The target is a bacterial antitoxin of the HicB family, from a type II toxin-antitoxin system, and the binder is a nanobody.

Target sequence: MKNSSSSKYEIIIYWDNQDNIFVAEVPDLPGCSAHGKTQVAAVQNVNDAVELWLETAHKFGDEIPQPRRHQLAA

Starting nanobody: QVQLQESGGGLVQAGGSLRLSCAASGTGYFILLSGWYRQAPGKEREFVAAIFNGVKTYYADSVKGRFTISRDNAKNTVYLQMNSLKPEDTAVYYCAVHAINLWESSQYEYWGQGTQVTVSS

Folding the sequences together gives this model.
Amino acid sequence: MKNSSSSKYEIIIYWDNQDNIFVAEVPDLPGCSAHGKTQVAAVQNVNDAVELWLETAHKFGDEIPQPRRHQLAA
Amino acid sequence: QVQLQESGGGLVQAGGSLRLSCAASGTGYFILLSGWYRQAPGKEREFVAAIFNGVKTYYADSVKGRFTISRDNAKNTVYLQMNSLKPEDTAVYYCAVHAINLWESSQYEYWGQGTQVTVSS
């Protein structure tokens, strides 16, 4: 039974010139990031990373941060 | 494919220390979660420690304060520093990783062959 809860967290994607790879980071989940050779792969991989992060946090009774509300820059 | 090479096991007296290493080789993947598990004869394999993406660490209650998991991303190697060892820590220690393909969303779990740790009283 799969939820789409992983899609509720903000994702930041950027190109890493040093490693020639896309990086996807999830600021609200400490240490949650993934890489991909394409932007699509990076997004898919970070969604998998979020899912695993949440499973691991739940398994060990760690706190699960709430997704932040998106705020437009003023 | 990811291949795991474990090292650092051996015989040590109680109160001693060992450092286990698990070097991952292969291309086209990144390692998201790395962990150490152990199995003593006649017992089920049990969780020891895990590290998520080099940042978040988790430990079994029985090893907290004595064992430290860490990761060297440049070498793709996970370490388990084991201090204040007890006879109860005697087991075959396995490393396991959860790896993700860099080109497409596919995930793989890989296990090492195991390394024996024996703690004498």

The site on the target combines a helical face running from A41 to F60, strand residues I21 and S33 to G36, and loop residues P30 to C32, K37 and D62. Numbering is sequential along each chain, so nanobody positions follow no antibody scheme. All structures and binding outcomes here are computer predictions, not measurements. Each candidate carries one mutation in the nanobody and is compared with the parent sequence, the best design up to that point.

The first candidate changes W to D at position 103, in CDR3, and the predicted effect is positive. The tryptophan lies against target K37 and T38, whereas the aspartate forms a salt bridge with K37. Nearby, binder S105 gains a hydrogen bond to target N45, and binder L102 loses its backbone hydrogen bond with K37. An acid plausibly suits this lysine better than a bulky ring, though the surrounding changes may also matter. D103 is carried forward.

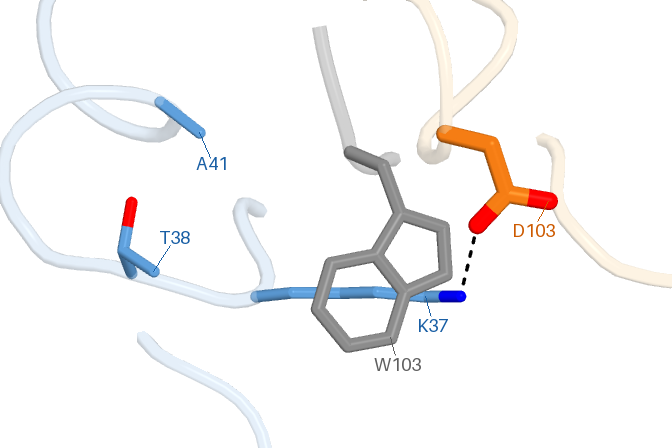
W to D at position 103 beside target K37, T38 and A41, with the old side chain gray, the new one orange and target residues blue. Here and below, any dashes link polar atoms that lie close in one sampled model; the text goes by what most predictions agree on, which may be fewer bonds.

Changing Q to E at position 107, also in CDR3, is predicted to be neutral. The glutamine rests against target D48, and the glutamate puts a like charge close to it. Any repulsion seems to cost little, and the parent sequence keeps Q107.

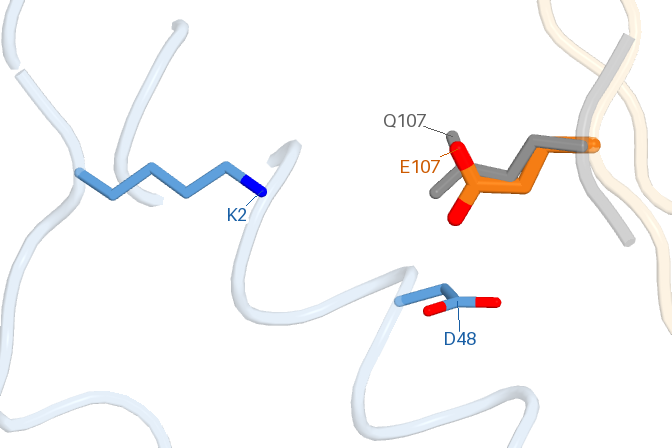
Q to E at position 107, with target K2 and D48.

With D to Q at position 103, the modelled interaction gets weaker. Glutamine still touches target K37 but has no charge with which to form the salt bridge. Polar contact alone apparently does not replace what aspartate offers, so D103 stays.

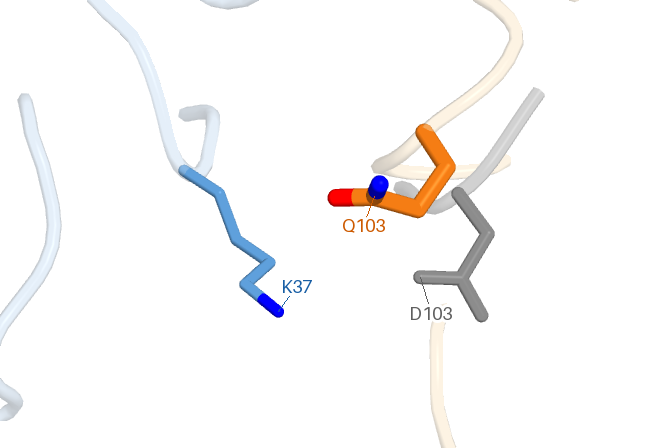
D to Q at position 103, with target K37.

In CDR2, F to D at position 52 is predicted to be severely damaging. The phenylalanine sits against target G31, L52 and W53, and with aspartate the nanobody can no longer be placed reliably on the target. The likely reason is that a small, charged group neither fills this hydrophobic patch nor is easily buried in it. F52 is retained.

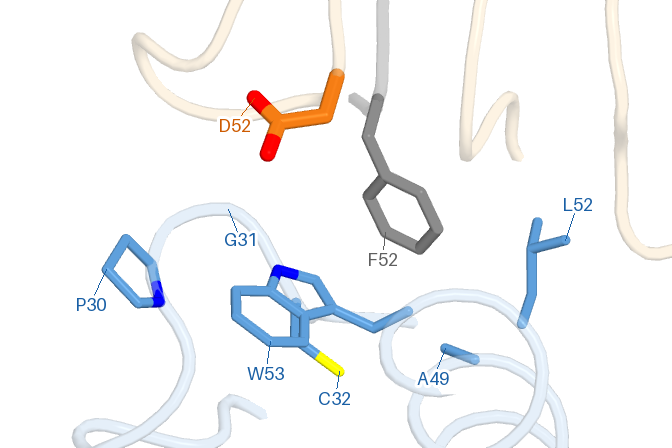
F to D at position 52, with target P30, G31, C32, A49, L52 and W53.

Next door, N to I at position 53 is disfavored by the calculation. The asparagine hydrogen-bonds to target S33 and the backbone of G31. Isoleucine's side chain cannot make such bonds and only grazes target G31, C32 and S33. Binder L33 and F52 also lose contacts, and D103 loses its salt bridge, suggesting that the asparagine helps to position the wider interface. N53 remains.

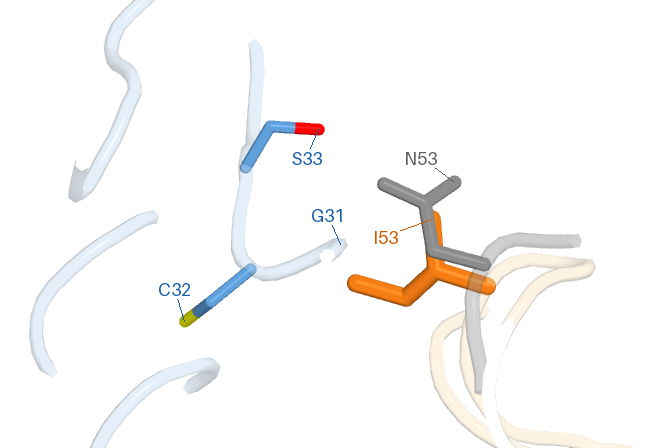
N to I at position 53, with target G31, C32 and S33.

The mutation I to L at position 100, in CDR3, is predicted to be tolerated, with no net gain. Leucine keeps the contact with target N45 and also reaches D48. Binder N101 and L102 gain backbone hydrogen bonds, while F30 and V55 lose contacts and S105 loses its hydrogen bond. These shifts appear to balance, and the parent sequence is unchanged.

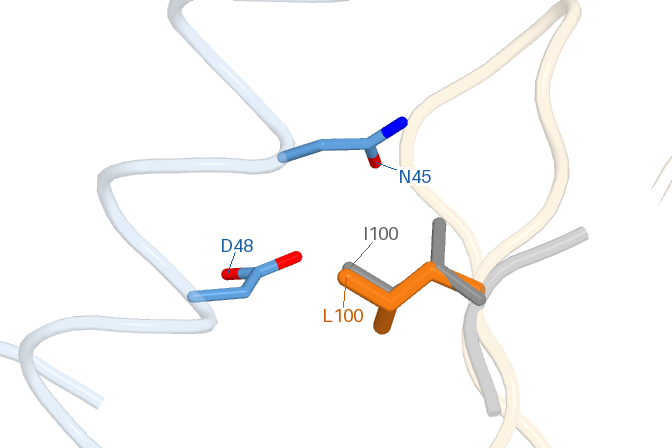
I to L at position 100, with target N45 and D48.

In CDR1, G to D at position 28 is predicted to be advantageous. Glycine makes no lasting contact with the target, but aspartate forms a salt bridge with target K37, the lysine that also pairs with binder D103. Binder F52 additionally picks up target A49. The gain probably comes from putting a complementary charge at a previously unused position. D28 joins the parent sequence.

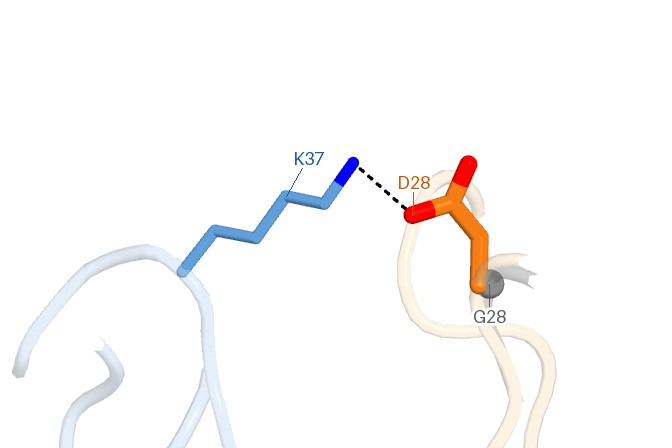
G to D at position 28, with target K37.

For L to K at position 102, in CDR3, the predicted effect is strongly negative. Leucine rests on target H35, while lysine only brushes H35 and N45. Binder D28 loses its salt bridge, and binder F30 loses contact with target S33 and A34. The lysine seems to fit the strand poorly, and its positive charge may be unwelcome near target K37. L102 is kept.

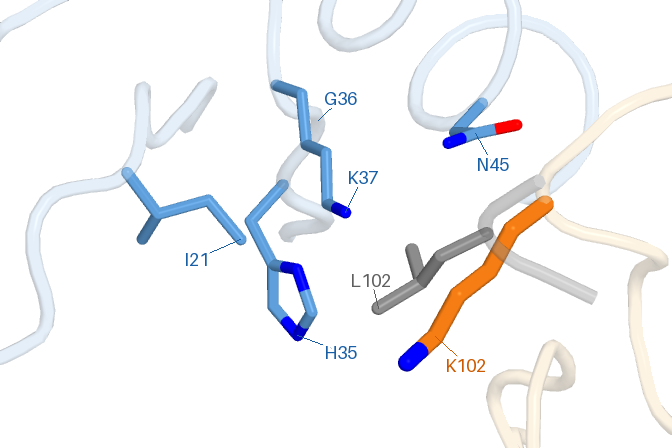
L to K at position 102, with target I21, H35, G36, K37 and N45.

Replacing L with Y at position 32, in CDR1, is predicted to be highly deleterious. Leucine nestles against target A49 and L52 on the helix, and with tyrosine no dependable binding arrangement emerges. There are no new contacts to inspect, but a larger ring with a polar hydroxyl may not fit this nonpolar spot. The leucine stays.

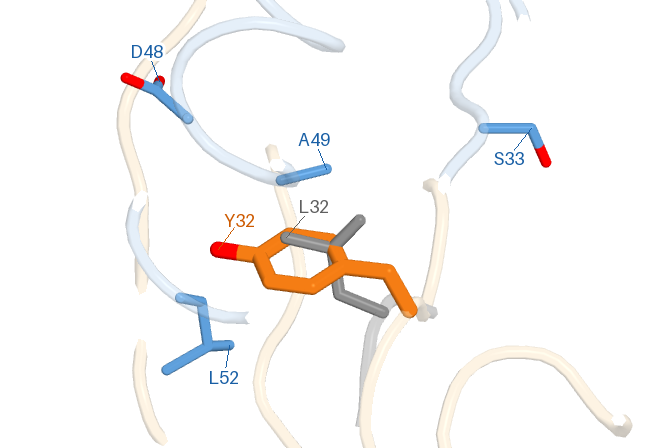
L to Y at position 32, with target S33, D48, A49 and L52.

The calculation disfavors Y to S at position 58, in CDR2. Tyrosine covers target T56, A57 and F60 and hydrogen-bonds to D62. Serine keeps that bond and the F60 contact but leaves T56 and A57, and new contacts from binder N53 and K56 do not make up the difference. This suggests that the ring matters beyond carrying a hydroxyl, and Y58 is retained.

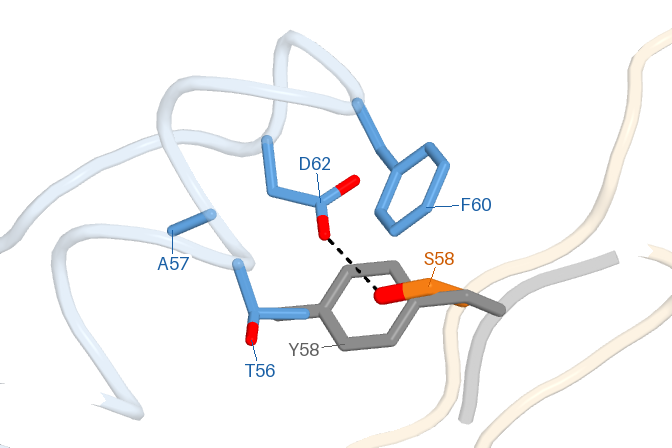
Y to S at position 58, with target T56, A57, F60 and D62.

The modelled interaction weakens with I to A at position 100. Alanine scarcely reaches target N45, against which isoleucine sits, and binder Y58 loses its hydrogen bond to target D62. Binder N101 and L102 gain backbone hydrogen bonds, as they do with leucine here, so the poorer result probably reflects lost side-chain bulk. I100 remains.

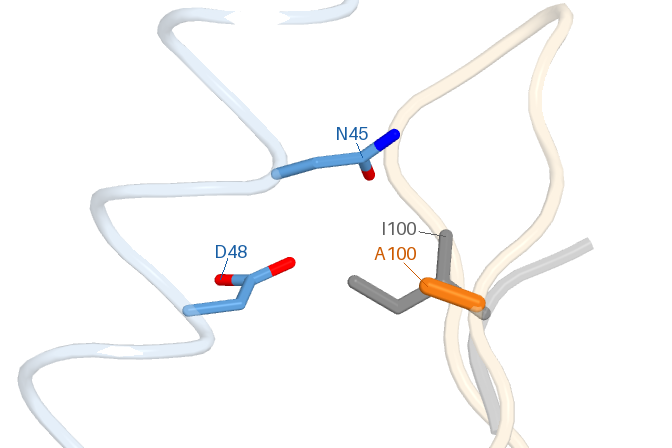
I to A at position 100, with target N45 and D48.

A candidate with L to V at position 102 is predicted to be damaging. The shorter valine makes only glancing contact with target H35 and N45. The D28 salt bridge disappears, and binder F30 shifts from target S33 toward N45. Since valine is also hydrophobic, leucine's reach and shape appear to matter as well as its lack of charge. L102 stays in place.

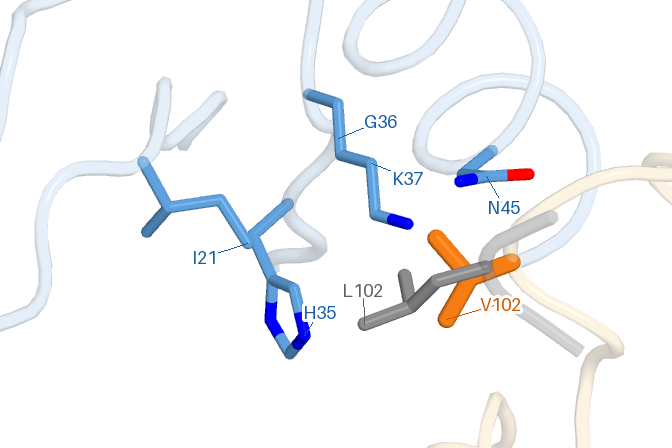
L to V at position 102, with target I21, H35, G36, K37 and N45.

Further along CDR3, S to N at position 105 is predicted to be beneficial. Both residues hydrogen-bond to target N45, but the larger asparagine also lies against it. Keeping the polar bond while adding contact plausibly explains the gain, even though binder F52 loses touch with target A49. N105 is carried forward.

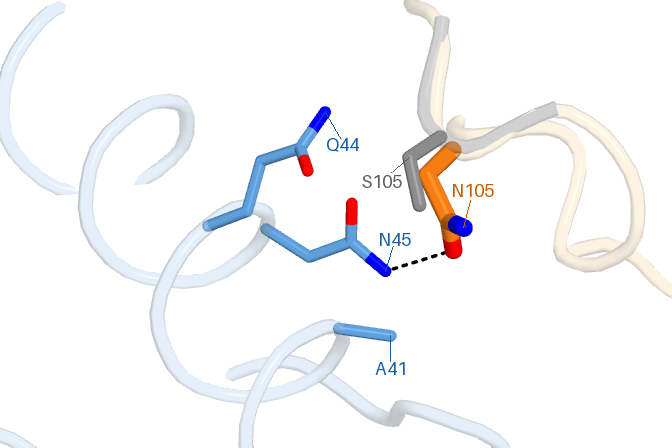
S to N at position 105, with target A41, Q44 and N45.

The mutation Q to L at position 107 is favored by the calculation. Glutamine contacts target D48, while leucine only skims D48 and L52. A nonpolar side chain may suit the edge of the hydrophobic patch, but such light contacts do not really explain the improvement. L107 enters the parent sequence.

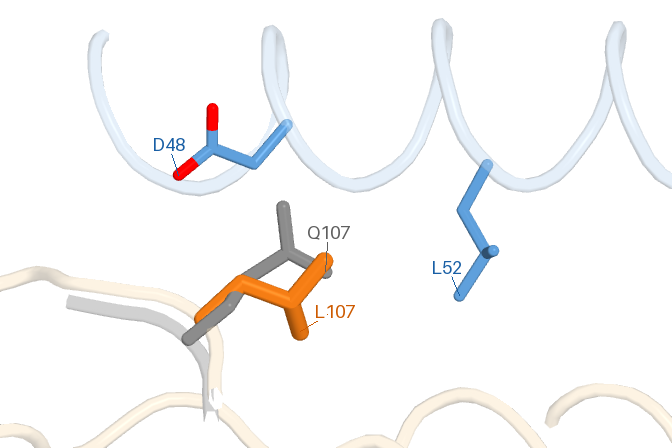
Q to L at position 107, with target D48 and L52.

On this updated parent sequence, I to L at position 100 is predicted to be neutral. Either side chain rests against target N45, and no other contacts change. The position seems to care more about size than about where the side chain branches. I100 is kept.

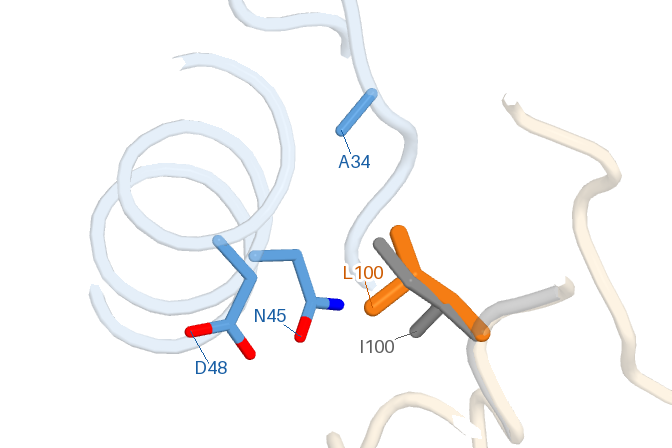
I to L at position 100, with target A34, N45 and D48.

Changing D to L at position 103 is predicted to be tolerated, leaving the design about level. Leucine gives up the salt bridge and lies against target K37, perhaps along the lysine's hydrocarbon stem. The charge pair is therefore not essential in this background. Binder D28, absent when glutamine was tried, may now satisfy the lysine, but the contacts alone do not explain why leucine and glutamine differ. D103 stays.

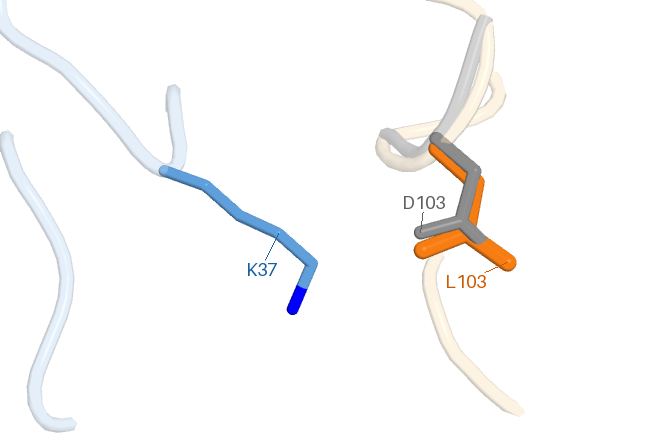
D to L at position 103, with target K37.

With D to E at position 103, the modelled interaction is essentially unchanged. Glutamate preserves the salt bridge to target K37, which is presumably flexible enough to meet either acid. The parent sequence keeps D103.

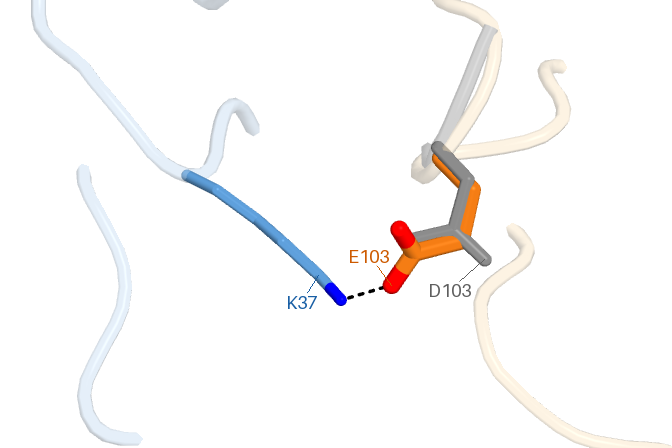
D to E at position 103, with target K37.

The best design overall carries G to D at position 28, W to D at position 103, S to N at position 105 and Q to L at position 107. Its interface is modelled with confidence, and it is predicted to be far better than the starting nanobody.

Final sequence: QVQLQESGGGLVQAGGSLRLSCAASGTDYFILLSGWYRQAPGKEREFVAAIFNGVKTYYADSVKGRFTISRDNAKNTVYLQMNSLKPEDTAVYYCAVHAINLDENSLYEYWGQGTQVTVSS

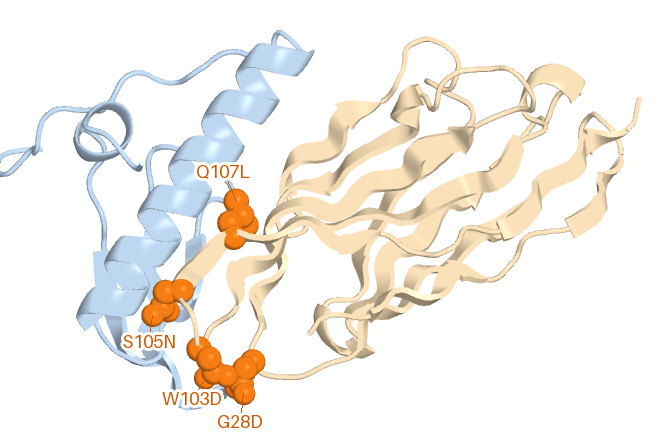
The whole final complex, with the target pale blue, the binder pale orange and the side chains that differ from the start as orange spheres.

Against this target, the predictions favor well-fitted hydrophobic side chains at the heart of the interface: binder L32 against target A49 and L52, binder F52 against target G31, L52 and W53, and binder L102 on target H35. They also favor tyrosine at binder position 58 over target T56 and F60, and isoleucine or leucine at position 100 beside target N45. Binder F30, L33, F47, V55, K56 and H98 make further contacts but are untested.

Around that core, the predictions favor asparagine at binder position 53, bonding to target G31 and S33, and at position 105, bonding to target N45. Target K37 is well served by aspartate at binder position 28, with aspartate, glutamate or leucine accepted at 103. Leucine is preferred at 107, for unclear reasons. The changes predicted to be most damaging are aspartate at 52, lysine at 102 and tyrosine at 32. Smaller side chains at 58, 100 and 102, isoleucine at 53 and glutamine at 103 are also disfavored.